The starting design was a 74-residue helical minibinder that lay with helices 1 and 4 against its target, the molybdopterin synthase sulfur carrier subunit from a Pseudomonadota bacterium. All structures and outcomes here are a model's predictions, plausible but untested by experiment.

Target: MMGKVNVRFFANLKDLAGTDSLDFEIKDNMTVKEFVSKLLNELPALKAMMEQRRVFISINQEMAQNDDIIKDGDEIGLLPPFSGG

Starting design: SKAEHDALREPFRDMVREGGFSEDFIARLMDVYDQQSSPEELIAAIRENFPEQYDDLAAMLRLLVYQYRKAAAQ

Co-folded model of the target and the binder:
């Protein structure tokens, strides 16, 4: 069973992605870690920035961790890092 | 709160810099930041003063506030 999430890119991440948002297909019980791996395969321009600097991932405007599960209809945000983390 | 707003100043400035904004813009933004007493007031002030950058700045500030409040609740 396949679901879909809306991925939003903020600030300079929009330039790397070439868009401010896109719809992204997910599988049932997809973790944030799996999502990132798949996203970078589809949008390789983001790979260098994510390897050089951590990009923060949000699920519905809340900070996400690698083991968190992404669900159909979620909004996934990619944001610049901050020093408090 | 004012204490929250004071604590988030440096992290917010750093986050905006990491987002690729110019130092001139950051200086103007932080002047507006210092006129507010809370992140909620700042969000409104950003909408008023920086409408073209509002979506980016508000998302960054909201995530930072979320993390601060989560850490404080532990």
């Amino acid at each position: 069973m396949m679901g879909k999430v809306n991925v939003r890119f903020f600030a300079n991440l929009k330039d790397l992605a070439g868009t401010d948002s896109l719809d992204f297909e997910i599988k049932d019980n997809m973790t944030v870690k799996e999502f990132v791996s798949k996203l970078l395969n589809e949008l390789p321009a983001l790979k260098a920035m994510m390897e050089q600097r951590r990009v923060f991932i949000s699920i519905n405007q809340e900070m996400a961790q690698n083991d968190d599960i992404i669900k159909d209809g979620d909004e996934i945000g990619l944001l610049p890092p901050f020093s408090g983390g | 709160s004012k204490a929250e707003h004071d604590a988030l100043r440096e992290p917010f400035r750093d986050m905006v810099r990491e987002g690729g904004f110019s130092e001139d813009f950051i200086a103007r933004l932080m002047d507006v930041y210092d006129q507010q007493s809370s992140p909620e007031e700042l969000i409104a002030a950003i909408r008023e003063n920086f409408p073209e950058q509002y979506d980016d700045l508000a998302a960054m500030l909201r995530l930072l506030v979320y993390q601060y409040r989560k850490a404080a609740a532990q």

Binder helix 1 met the target's Asn12 loop and its C-terminal tail around Phe82. Helix 4 stretched from the target's Phe10 and Lys14 to its Glu62 and Met63, also touching the tail.

## Round 1: helix 4

A59L/R62I/L63I/L64I probably impaired binding severely. Binder Ala59 had rested on target Phe10, Leu63 on Phe56, Glu62, Met63 and Leu79, and Leu64 on Phe82, while Arg62 had no steady partner. The variant could not be placed reliably. Reshaping this largely nonpolar face may have spoiled its fit, but no single change can be blamed.

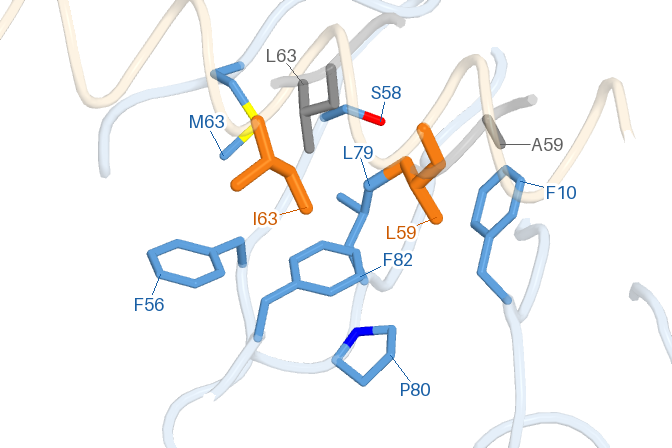
L63I and A59L near target Phe10, Phe56, Met63 and Leu79, with old side chains gray, new ones orange and target residues blue. These views use one predicted model apiece and draw its polar contacts as dashes; the text follows the consensus of the predictions, so the two can differ.

## Round 2: both contact helices

Our calculations indicated that D14Y/M15I/E18N/D56E strongly disfavored complex formation. Binder Asp14 had hydrogen-bonded to target Ser83 and Met15 had touched Phe82, while Glu18 and Asp56 had formed salt bridges with target Arg53 and Lys14, respectively. With all four altered, no dependable pose emerged.

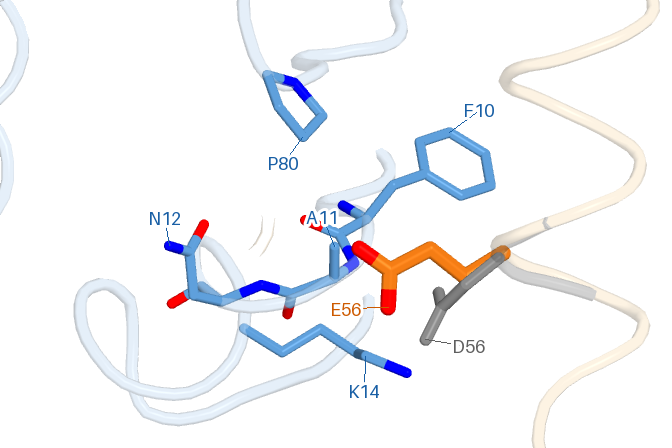
D56E laid onto the earlier pose, near target Ala11 and Lys14.

## Round 3: Gly20

Carrying G20T, the binder was predicted to bind far worse than the best design so far. In the loop after helix 1, Gly20 had only grazed target Asn12. Threonine leaned against it, but the backbone hydrogen bonds from binder Glu18 and Gly19 to Asn12 disappeared. The branched side chain may have distorted a turn that suited glycine.

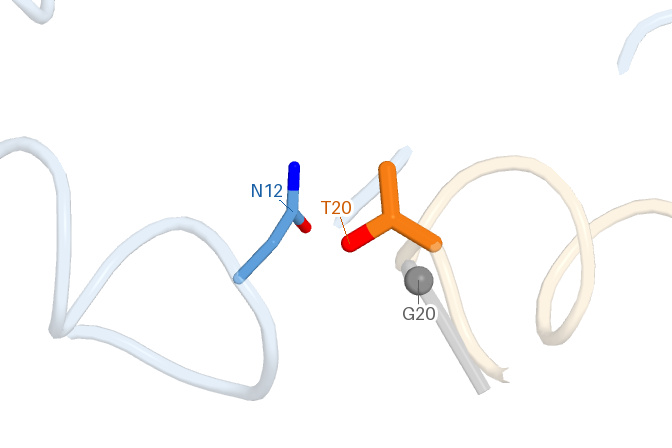
G20T beside target Asn12.

## Round 4: Asp56

The next change was D56E alone, and the computed outcome was a steep decline in binding. From helix 4, Asp56 had both hydrogen-bonded to the backbone of target Ala11 and paired with Lys14. Glutamate kept the charge yet gave no trustworthy pose, suggesting that one extra methylene put the carboxylate out of position.

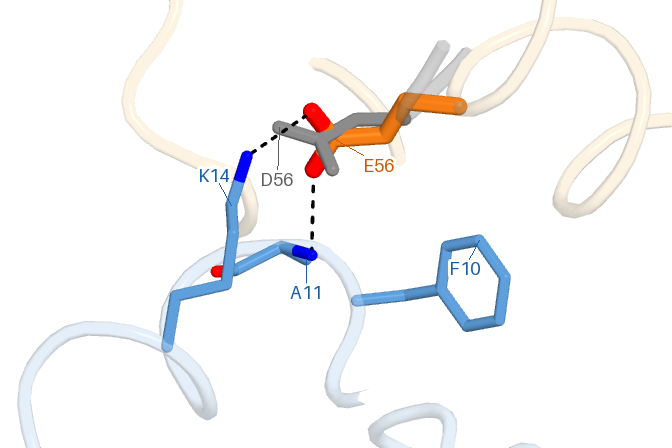
D56E with target Phe10, Ala11 and Lys14.

## Round 5: helices and loop

Relative to the best design so far, G19I/F21Y/M60K/Y66A probably bound far worse. Binder Gly19 had hydrogen-bonded to target Asn12, Phe21 had brushed Ala11, Met60 had rested on Pro80, and Tyr66 on Glu62 and Met63. The model found no convincing arrangement afterward. Crowding at position 19 or a buried charge at 60 could have contributed.

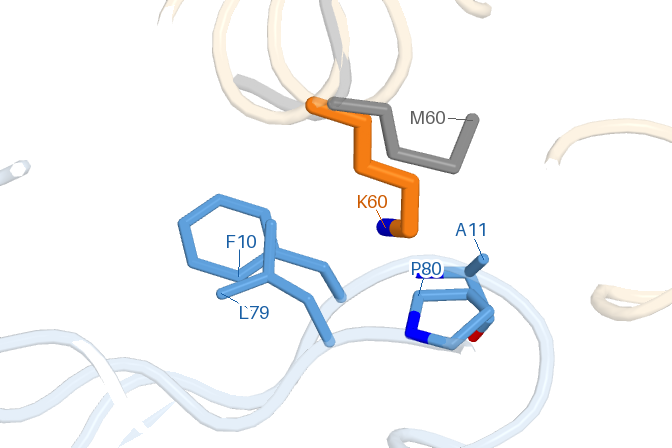
M60K laid onto the earlier pose, near target Leu79 and Pro80.

## Round 6: Leu64

Bearing L64K, the binder was expected to hold the target much less strongly. Leu64 in helix 4 had lain against target Phe82, and the variant had no reliable placement. Lysine probably made a poor substitute because its charged tip is costly to remove from water.

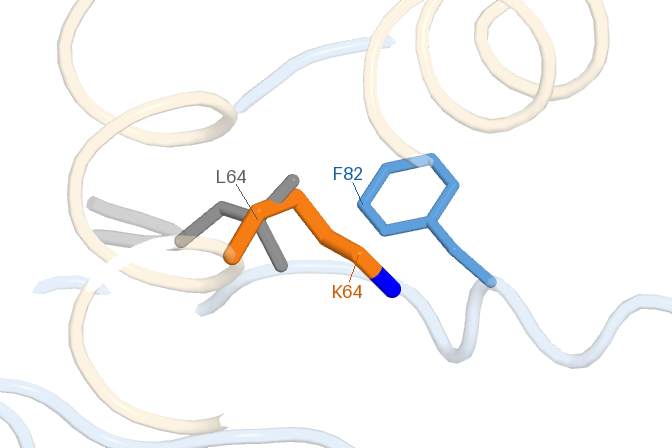
L64K beside target Phe82.

## Round 7: Gln67

Q67I was probably a wash for binding. This helix 4 position traded target Phe82 for Met63, while binder Pro11 picked up contact with Phe82. The gains and loss may have balanced, and the starting design was kept.

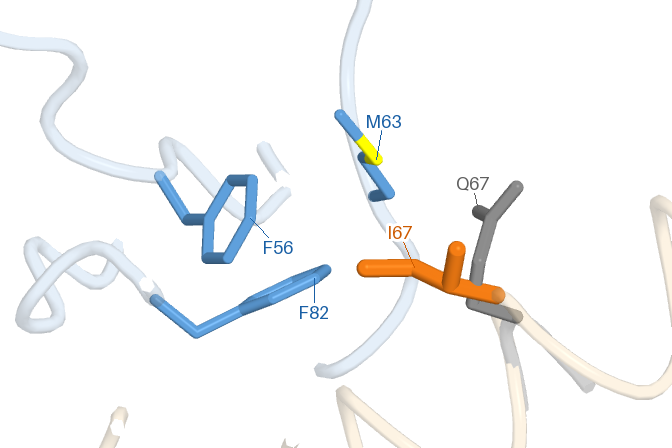
Q67I with target Phe56, Met63 and Phe82.

## Round 8: Asp56

Calculations indicated that D56F heavily disfavored the complex. A phenyl ring could supply neither aspartate's hydrogen bond to target Ala11 nor its salt bridge with Lys14, which may explain why no clear pose was found.

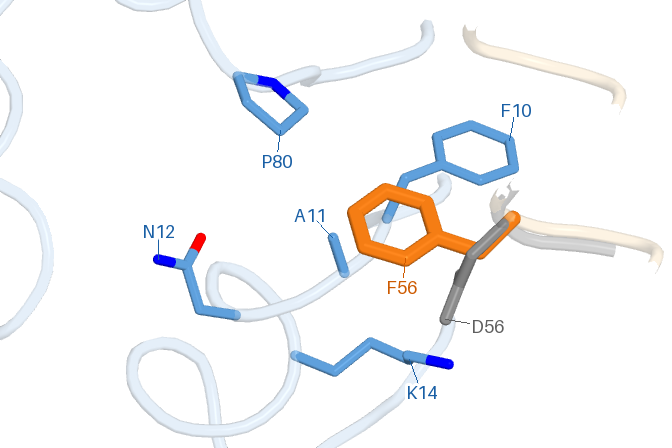
D56F laid onto the earlier pose, near target Phe10, Ala11 and Lys14.

## Round 9: Gly19

With G19N, modelled binding was worse than for the best design so far. At the end of helix 1, asparagine touched target Ala11, Asn12 and Pro80 but gave up glycine's backbone hydrogen bonds to Asn12. Binder Glu18 and Met60 also left target Pro81 and Pro80, respectively. New polar links, from binder Glu18 to target Ser83 and binder Asp55 to target Arg8, apparently did not compensate.

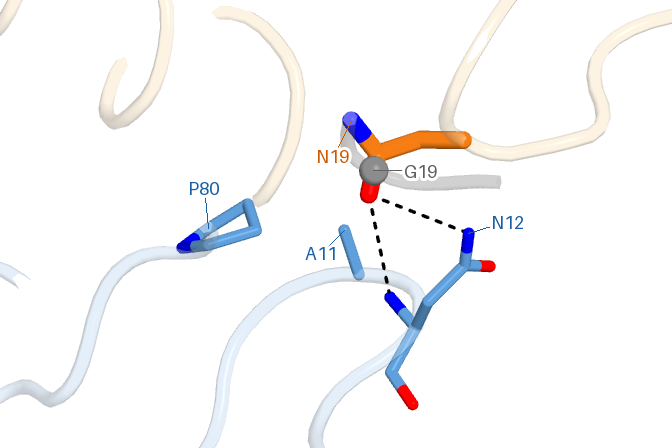
G19N with target Ala11, Asn12 and Pro80.

## Round 10: Asp14

The change D14N was made in helix 1, and predicted binding improved. The hydrogen bond to target Ser83 faded to a glancing touch, while binder Phe21 settled against target Ala11. These contacts do not clearly explain the gain. D14N was carried forward.

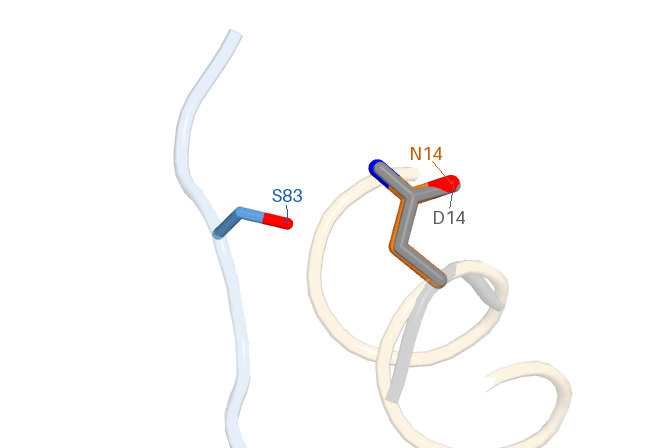
D14N beside target Ser83.

## Round 11: Asp56

Relative to the design carrying Asn14, D56W probably bound far worse. Binder Asp56 had nestled against target Phe10 and Ala11 while keeping its hydrogen bond and salt bridge. Tryptophan yielded no credible pose, consistent with a site needing a short, charged side chain.

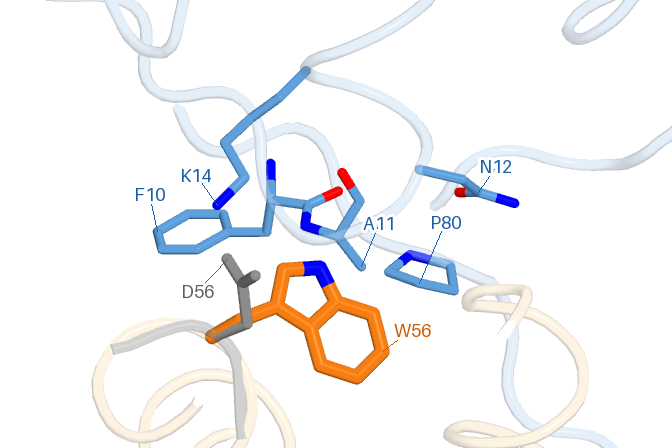
D56W laid onto the earlier pose, near target Phe10, Ala11 and Lys14.

## Round 12: charges on helix 4

Bearing D55N/D56N/A59K/Q67K, the binder had much weaker predicted affinity. Binder Asp55 had skimmed target Phe10, Ala59 had sat against that ring, and Gln67 had met Met63 and Phe82. The variant could not be positioned with confidence. Neutralizing Asp56, the partner of target Lys14, was a plausible cause, though inseparable from the other changes.

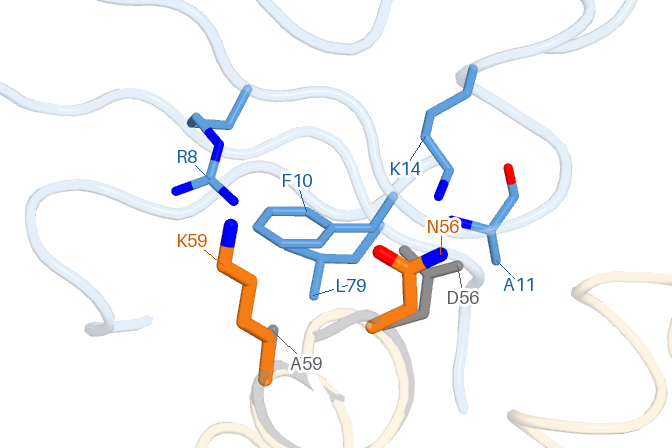
D56N and A59K laid onto the earlier pose, near target Arg8, Phe10 and Lys14.

## Round 13: Pro11

P11I brought a probable improvement in binding. In helix 1, proline had scarcely reached target Phe82 and Ser83. Isoleucine pressed against Phe82, and binder Leu63 gained contact with it too, so fuller burial of the ring may explain the result. P11I joined D14N in the best design so far.

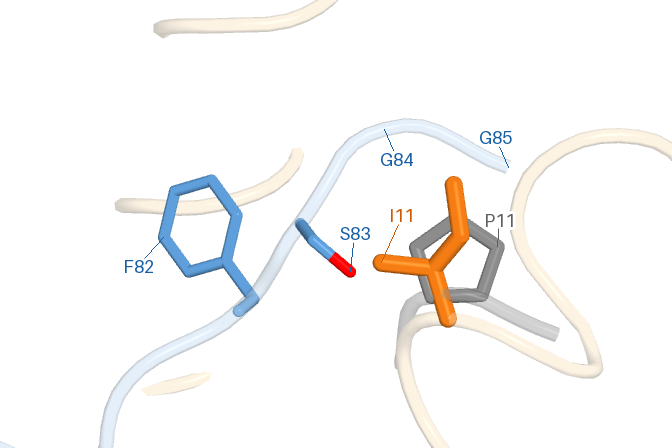
P11I with target Phe82, Ser83, Gly84 and Gly85.

## Round 14: Met15

Our calculations indicated that M15Y strongly disfavored binding. Tyrosine kept this helix 1 position's contacts with target Pro80 and Phe82 and added a hydrogen bond to the Pro80 backbone. However, binder Ile11 lost Phe82. Binder Glu18 left target Pro81, switched its salt bridge from Arg54, its partner by then, to Arg53, and bonded to Ser83. The rigid ring may have cost more in neighboring packing than the new hydrogen bonds repaid.

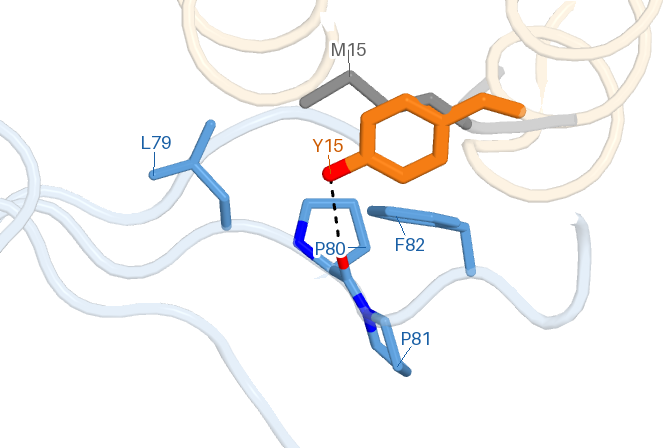
M15Y with target Leu79, Pro80, Pro81 and Phe82.

## Round 15: Ala59

Carrying A59P, the binder was predicted to bind worse than the best design so far. Proline still touched target Phe10, but binder Asp56 lost its packing against Phe10 and Ala11. Lacking a backbone NH, proline may have disturbed that turn of helix 4.

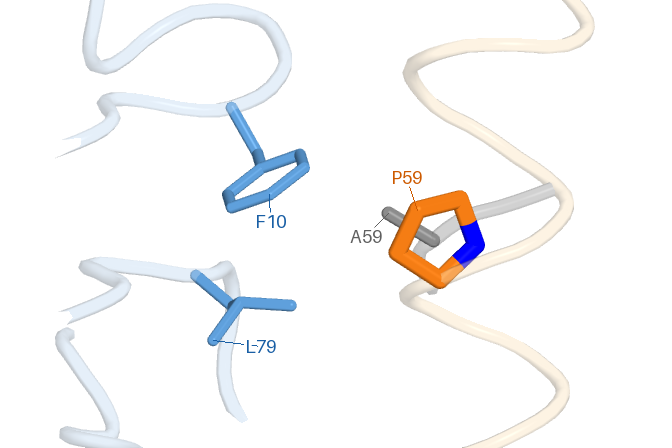
A59P with target Phe10 and Leu79.

## Round 16: both contact helices

The changes E10D/L61F/Y66R/Q67E were made together, and computed binding improved. Binder Tyr66 had simply rested on target Glu62, whereas arginine added a salt bridge to it and a hydrogen bond to the backbone of target Gln61. Binder Glu67 retained glutamine's contacts with target Met63 and Phe82, and positions 10 and 61 had no steady target contact before or after. Arg66 offered the likeliest explanation but was never tried alone. All four changes were kept.

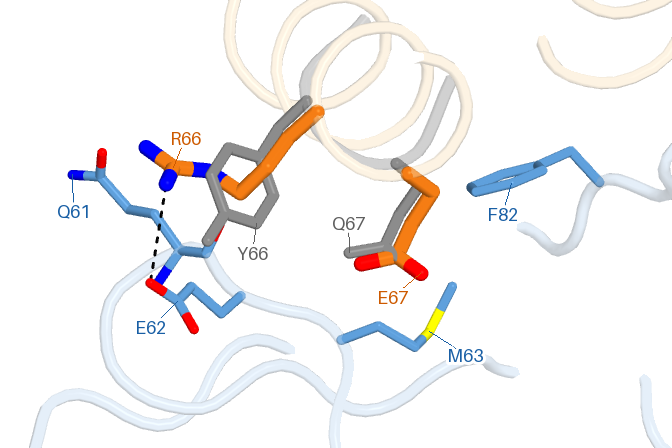
Y66R and Q67E with target Gln61, Glu62, Met63 and Phe82.

## The final design

The best design overall carried E10D/P11I/D14N/L61F/Y66R/Q67E. It was predicted to bind far better than the start, with a confidently modelled interface.

Final design: SKAEHDALRDIFRNMVREGGFSEDFIARLMDVYDQQSSPEELIAAIRENFPEQYDDLAAMFRLLVREYRKAAAQ

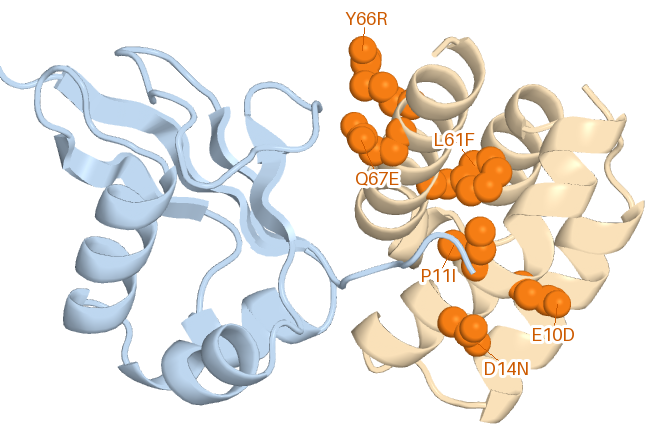
The final complex, with the target pale blue, the binder pale orange and side chains that differ from the start as orange spheres.

## What the target wants

The predictions favor nonpolar side chains around the target's Pro80 and Phe82, supplied by binder Ile11, Met15, Met60, Leu63 and Leu64, with a small Ala59 against target Phe10. At the target's Ala11 to Lys14 stretch, they favor precise polar geometry: a short, acidic Asp56 on the binder, and glycines at 19 and 20 that allow backbone bonding to target Asn12. Complementary charges complete the modelled interface, with binder Glu18 near target Arg53 or Arg54 and, less certainly credited, binder Arg66 at target Glu62. Binder position 14 did better with asparagine than aspartate, and 67 tolerated some variety.

The predictions argue against lengthening or replacing binder Asp56, enlarging either glycine, or placing lysine at 64, tyrosine at 15 or proline at 59, even where the change adds contacts of its own.